The target is a GIY-YIG nuclease family protein from Deinococcus.

Target sequence: MTQKYKGFTPVMGIWIIRNHKNGKVLLGANEHVQGKLNAHQFQLKMGSHMVKALQQDWNAQSPEDFTFEVLDVLEPDPAKGEHYDYRDDLKDLEALWLEQLQPYEPVGYHRKRK

Starting minibinder: MYTDEEYIAMAEAIFAEMREAGISVLEYASTLPPEERRIFLRGLRARAKARGELDDDDEDLDQ

A model of the two together, with the target as the first chain:
């Protein structure tokens, strides 16, 4: 499928990076998931990704081991006005996927805080 | 209106039901009417924050 020009209709939702060699993932919510995935790829290629375990695996493996996917989409609610802030809905959705996948060290790239 | 502790307690009770039924949190959430789903997901968020599993949301939407 050929990518087409698009102006400014970002897709909100959950992005995911999968390392298919070890099964580890990193996920998060964003108002512009494809843009965020593109930024991740750029950061990894430049050696500047903030998640050091992911950067280390990227440096030691083939880029073909990794996928950059849209995991879930948050559709805008037409009953909400144009000024509705979806930030809380996105964090709620992120919590659902964190619970579902439990992607924390040592089996994933997320670290628990305390 | 519920406190964070009440949200967390409700989520824990639901996890017990899910374990007995053998269904995932994703499956369970998909069965809920919109308002009940919203309340449930808010409970998951409160629980995740209390467990250090979700970043504070005073900045951006991801790491």
């Amino acid at each position: 499928m050929t990518q087409k020009y698009k102006g400014f209709t970002p897709v909100m939702g959950i992005w995911i990076i999968r390392n298919h060699k070890n099964g580890k993932v990193l996920l998060g919510a964003n108002e512009h998931v494809q843009g965020k995935l593109n930024a991740h790829q750029f950061q990894l290629k430049m050696g500047s990704h903030m998640v050091k375990a992911l950067q280390q695996d990227w440096n030691a493996q083939s880029p073909e081991d990794f996928t950059f996917e849209v995991l879930d989409v948050l559709e805008p609610d037409p009953a909400k006005g144009e000024h509705y802030d979806y930030r809380d809905d996105l964090k709620d959705l992120e919590a659902l996927w964190l619970e579902q996948l439990q992607p924390y060290e040592p089996v994933g790239y997320h670290r628990k805080r305390k | 209106m519920y406190t964070d502790e009440e949200y967390i307690a409700m989520a824990e009770a639901i996890f017990a039901e899910m374990r007995e039924a053998g269904i995932s949190v994703l499956e369970y959430a998909s069965t809920l009417p919109p308002e009940e789903r919203r309340i449930f997901l808010r409970g998951l968020r409160a629980r995740a924050k209390a467990r250090g599993e979700l970043d504070d949301d005073d900045e951006d939407l991801d790491q």

All structures and binding effects described here are computed predictions, not measurements.

What happens in the opening round, with serine in place of the binder's Ala29, in helix 2, and methionine in place of its Leu54, in the tail loop?

Result: Predicted binding is improved, and this design becomes the incumbent. Ser29 rests against target Leu96 as alanine did. Met54 keeps leucine's contacts with target Lys91, Glu94 and Leu98 and adds Ala95. Its flexible chain may fit better, though neither swap is tested alone.

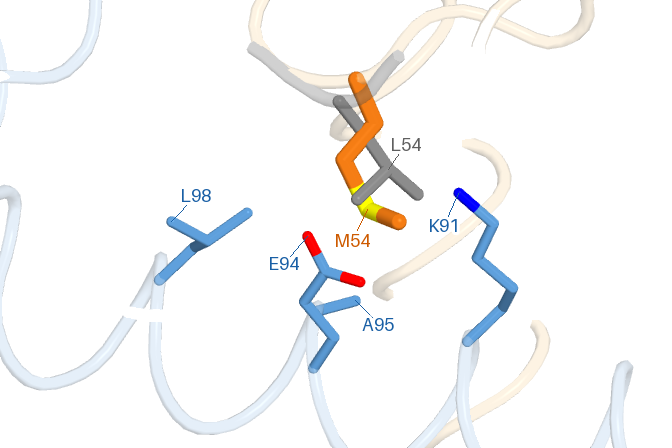
Methionine in place of Leu54 by target Lys91, Glu94, Ala95 and Leu98, with the old side chain gray, the new orange and target residues blue. In every panel, a dashed line is a polar contact in that particular model; the text goes by what most predictions agree on, which may be fewer bonds.

What about glutamate in place of the binder's Arg37, in helix 3, and aspartate in place of its tail residue Glu53?

Result: The pair is predicted to impair binding. Glu37 loses arginine's light touch on target Leu93 and Leu96. The shorter Asp53 keeps the salt bridge to target Lys112 but no longer packs against it. Either loss could matter.

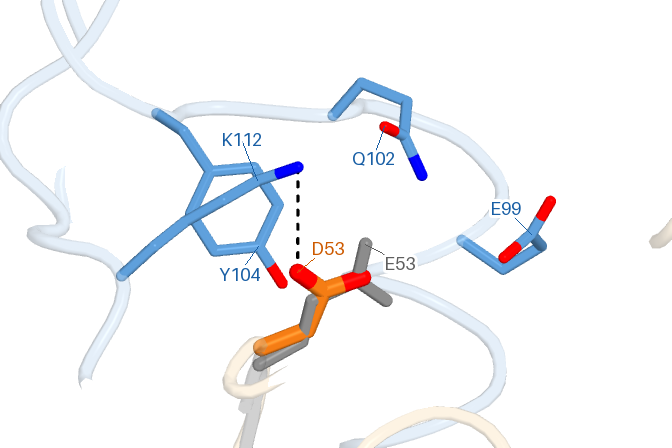
Aspartate in place of Glu53, with target Glu99, Gln102, Tyr104 and Lys112.

Does threonine in place of Ser24, just before the binder's helix 2, make a difference?

Result: Predicted binding is essentially unchanged, so the incumbent stays. Both residues only graze target Gln100.

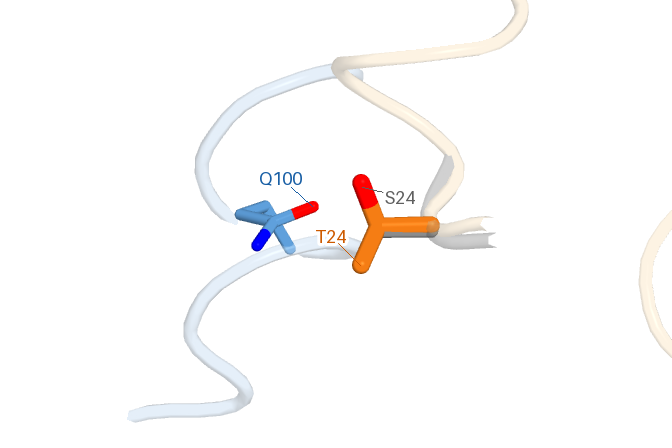
Threonine in place of Ser24, beside target Gln100.

How does methionine in place of Phe15, in the binder's helix 1, fare?

Result: It is predicted to improve binding and is carried forward. Methionine lies against target Glu99 as the ring did, and binder Leu41 gains contact with target Leu96. A more pliable side chain may let the helices settle closer.

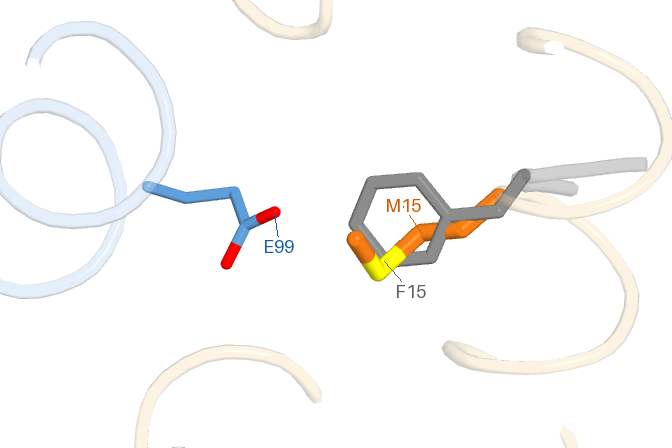
Methionine in place of Phe15, beside target Glu99.

What follows from methionine in place of Arg45, in the binder's helix 3, plus glutamate in place of Asp55 and Asp58 and alanine in place of Asp62, in its tail?

Result: Predicted binding is sharply reduced, and the binder shifts. Arg45 formed salt bridges with target Asp88 and Asp92, whereas Met45 holds no contact. The tail residues touched little before and nothing steadily now. No single swap can be blamed.

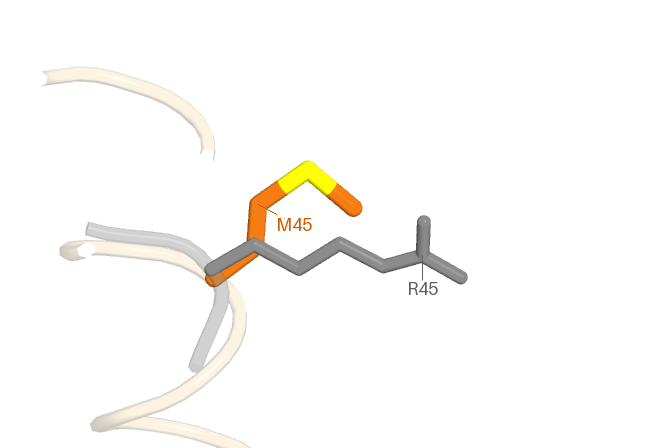
Methionine in place of Arg45, the old binder overlaid on the new pose, with no target residue close enough to draw.

With Met15 now present, what does threonine in place of the binder's Ser24 do?

Result: Predicted binding again stays level, and the swap is dropped. The extra methyl group adds nothing evident to the faint contact with target Gln100.

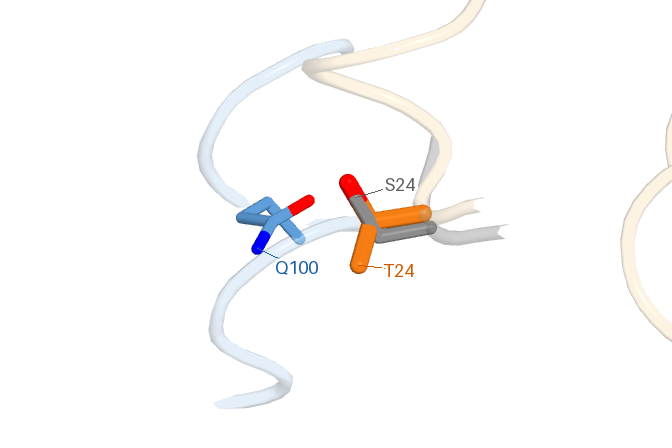
Threonine in place of Ser24, near target Gln100.

What if the binder's tail has glutamate in place of Met54 and alanine in place of Leu61?

Result: These swaps are predicted to impair binding greatly. Glu54 leaves methionine's site and merely brushes target Arg113; a charge plausibly sits badly between target Glu94 and Leu98. Ala61 loses leucine's packing, including on target Asn30, Arg87 and Leu90.

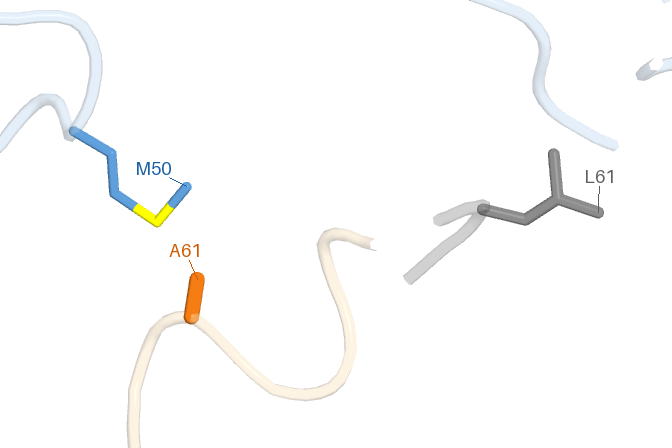
Alanine in place of Leu61, with target Met50 and the old binder overlaid on the new pose.

What does leucine in place of the binder's Arg45 do by itself?

Result: Predicted binding falls steeply, and no reliable complex emerges. Leucine cannot pair with target Asp88 or Asp92, but without a pose it is unclear whether lost charge or added hydrophobic bulk matters.

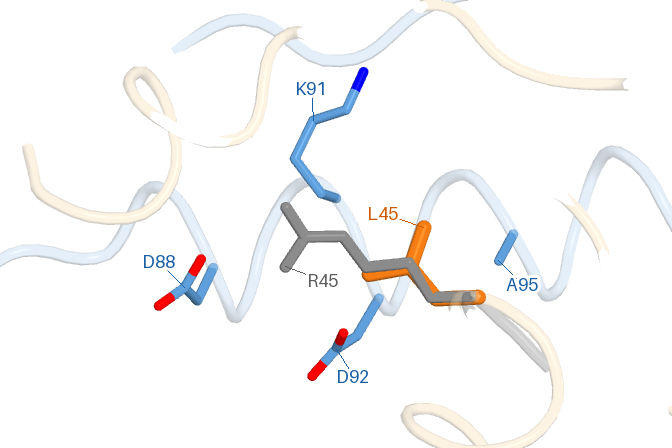
Leucine in place of Arg45, overlaid on the earlier pose by target Asp88, Lys91, Asp92 and Ala95.

How does the binder's tail respond to isoleucine in place of Met54 and valine in place of Leu61?

Result: Predicted binding is reduced. Of methionine's partners, Ile54 retains only target Leu98, and Val61 makes no lasting contact. Both remain hydrophobic, which suggests that reach and shape also count.

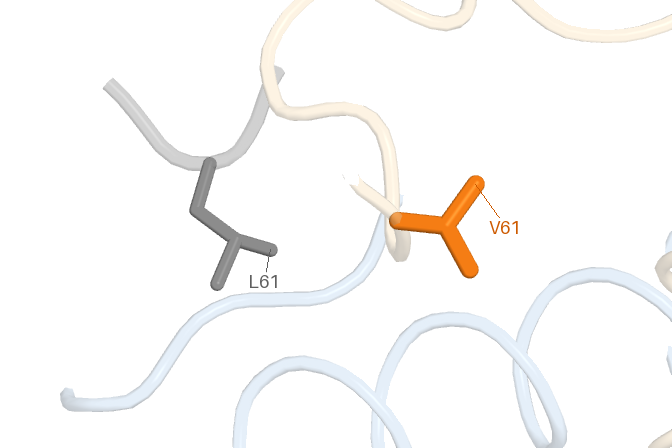
Valine in place of Leu61, the old binder overlaid on the new pose, with no target residue in range.

What comes of aspartate in place of Leu41, in the binder's helix 3, and glutamate in place of its tail residue Asp58?

Result: Predicted binding is much reduced. Leu41 packed against target Asp92 and Leu96, which Asp41 scarcely reaches. Position 58 has no steady contact either way, so an acid facing another acid and a leucine is the likelier cause.

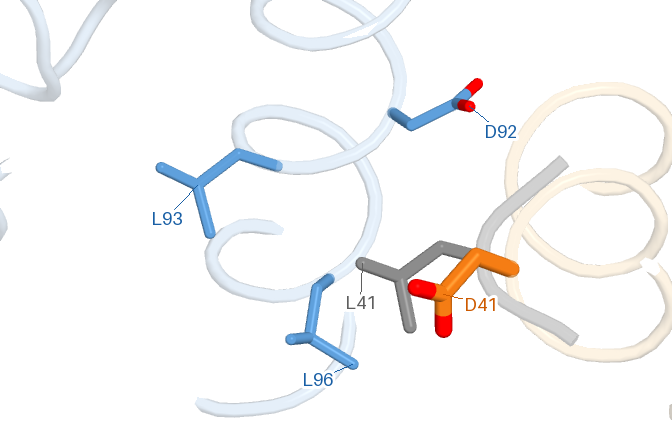
Aspartate in place of Leu41, with target Asp92, Leu93 and Leu96.

And serine in place of Leu26, in the binder's helix 2, with phenylalanine in place of its Arg45?

Result: The pair is predicted to impair binding severely, leaving no dependable pose. Serine removes the bulk that covered target Leu96, Trp97 and Gln100, while phenylalanine puts a large ring where arginine met acids. Either may be responsible.

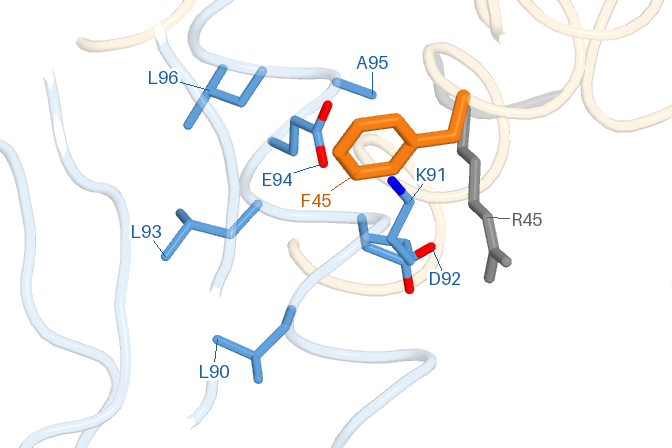
Phenylalanine in place of Arg45, overlaid on the earlier pose along target Leu90 to Leu96.

What if the binder's helices take tyrosine in place of Ile14, serine in place of Met18, valine in place of Leu26 and leucine in place of Ala46?

Result: Predicted binding is improved, making this the new incumbent. Only Val26 touches the target, preserving leucine's contacts with Leu96, Trp97 and Gln100. Binder Val25 gains a backbone hydrogen bond to target Gln100 and binder Leu41 reaches target Leu93, while binder Leu61 loses packing. The helices may sit more snugly, but the credit cannot be divided.

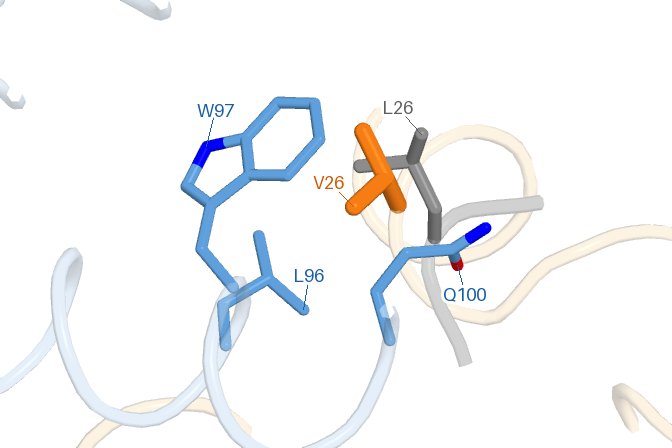
Valine in place of Leu26, against target Leu96, Trp97 and Gln100.

What is the effect of alanine in place of the binder's Leu61, this time alone?

Result: Predicted binding drops sharply and the pose moves. In the incumbent, Leu61 only skims target Trp15, Lys36 and His40, and Ala61 just brushes target Arg113. Such faint contacts do not explain so large a loss.

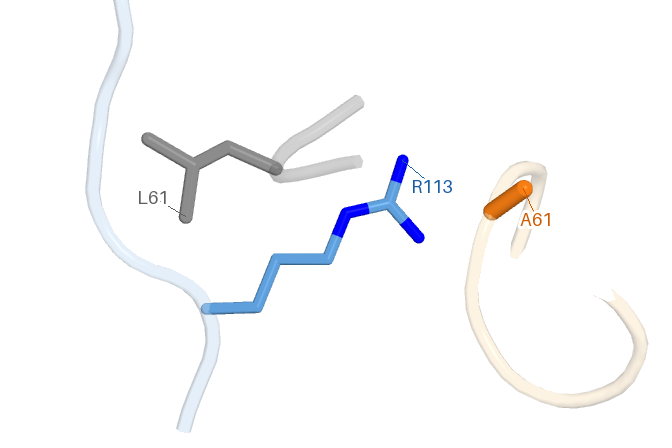
Alanine in place of Leu61, with target Arg113 and the old binder overlaid on the new pose.

How about tyrosine in place of Arg37, isoleucine in place of Leu41 and glutamine in place of Arg47, in the binder's helix 3, with serine in place of its tail residue Asp56?

Result: Together they are predicted to impair binding. Ile41 loses target Leu93, and neutral Gln47 gives up the salt bridge to target Glu99; both may contribute. Tyr37 stays marginal, and position 56 stays clear of the target.

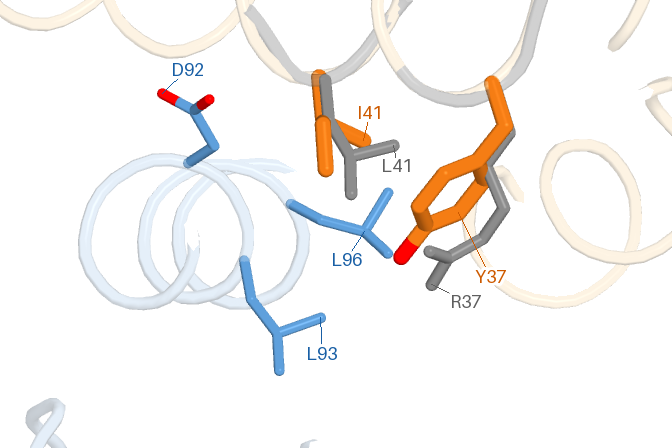
Isoleucine in place of Leu41 and tyrosine in place of Arg37, by target Asp92, Leu93 and Leu96.

What happens with isoleucine in place of the binder's Leu41, alanine in place of Leu44, lysine in place of Arg45 and glutamate in place of Asp60?

Result: Predicted binding is greatly reduced, with the binder displaced. Ile41 and Ala44 still meet target Leu96, but Lys45 bridges to target Asp92 without Asp88, and the tail's Glu60 approaches the like-charged target Glu94. Binder Met15 and Val25 lose packing too, so the cause is hard to locate.

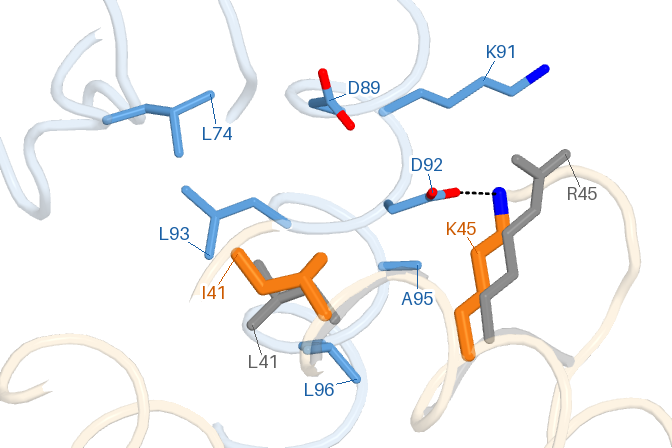
Lysine in place of Arg45 and isoleucine in place of Leu41 near target Lys91, Asp92, Leu93 and Leu96, with the old binder overlaid on the new pose.

What does arginine in place of Glu53 do in the binder's tail?

Result: It is predicted to impair binding heavily, and the pose changes. Glu53 lay against target Tyr104 and paired with Lys112, while Arg53 finds no stable partner. That pairing seems to outweigh glutamate's closeness to the acidic target Glu99.

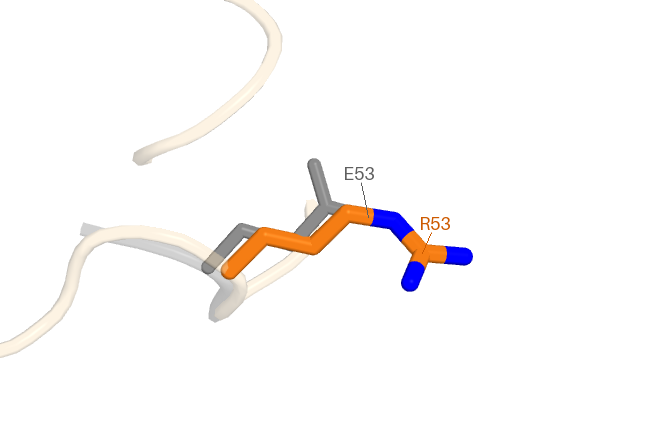
Arginine in place of Glu53, the old binder overlaid on the new pose, with no target residue nearby.

Does threonine in place of Val25, in the binder's helix 2, matter?

Result: Predicted binding is far weaker, and the binder moves. Valine packed against target Leu96, Glu99 and Gln100; threonine hardly touches even Leu96. The two are nearly the same shape, so the hydroxyl is probably costly to bury here.

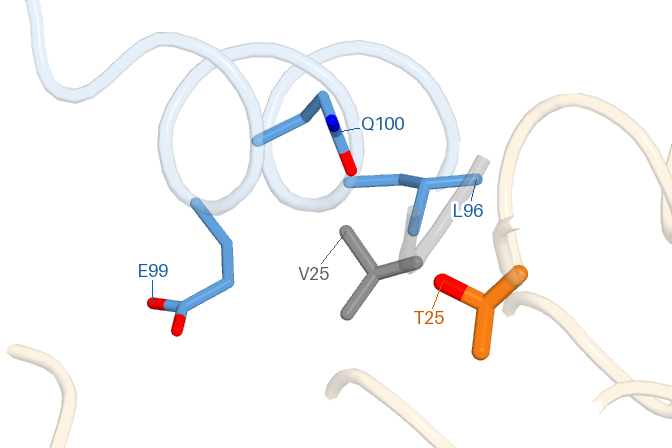
Threonine in place of Val25, with target Leu96, Glu99 and Gln100.

What about glycine in place of the binder's Val26, leucine in place of Arg37, isoleucine in place of Leu44 and leucine in place of Met54?

Result: Predicted binding is greatly reduced, with no trustworthy pose. Every swapped residue touched the target, three of them at Leu96. Glycine, which removes a packing side chain and can loosen a helix, is a plausible but unproven cause.

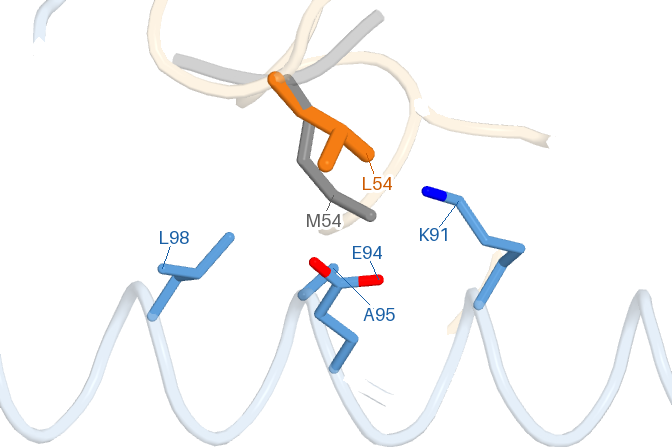
Leucine in place of Met54, with target Lys91, Glu94, Ala95 and Leu98.

What does alanine in place of the binder's Arg45 do?

Result: Predicted binding is about the same, and the incumbent stays. Ala45 still touches target Asp92 but forms no salt bridges, so those appear dispensable in this design. The earlier loss with leucine may reflect awkward bulk, although it arose in a different incumbent.

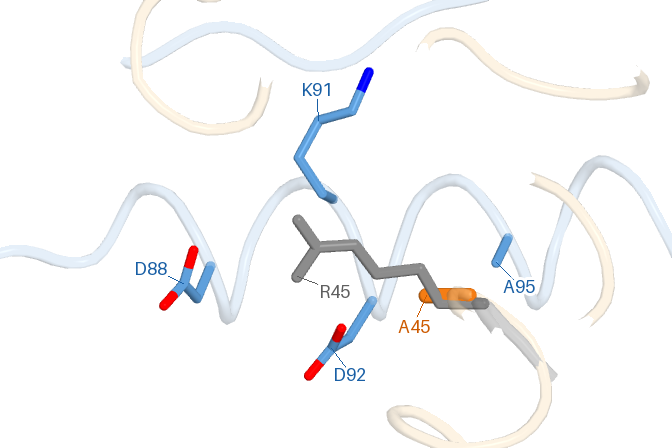
Alanine in place of Arg45, with target Asp88, Lys91, Asp92 and Ala95.

The best design is the one from round 12, predicted to bind far better than the start. It carries Tyr14, Met15, Ser18, Val26, Ser29, Leu46 and Met54.

Final sequence: MYTDEEYIAMAEAYMAESREAGISVVEYSSTLPPEERRIFLRGLRLRAKARGEMDDDDEDLDQ

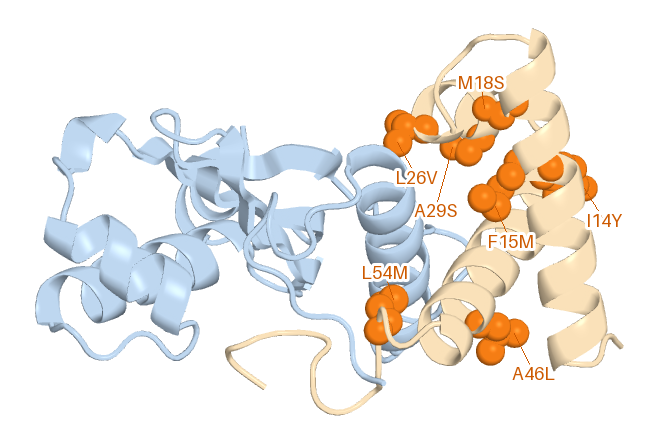
The final complex, target pale blue and binder pale orange, with side chains that differ from the start as orange spheres.

The predictions favor hydrophobic cover for the target helix around Leu96, supplied by binder Val25, Val26, Leu41 and Leu44, with backbone hydrogen bonds to target Gln100. They favor methionine at binder position 15, against target Glu99, and a long nonpolar side chain at 54, by target Ala95 and Leu98. Around this core, the preferred design pairs binder Glu53 with target Lys112, binder Arg42 with target Asp92, and binder Arg47 with target Glu99. Binder position 45 accepts arginine or alanine, and Leu61 is worth keeping despite its uncertain role.

The predictions disfavor a polar residue at binder position 25, a positive charge at 53 and bulky hydrophobic residues at 45. On the weaker evidence of combined swaps, they also argue against acids at 41 or 54 and very small residues at 26.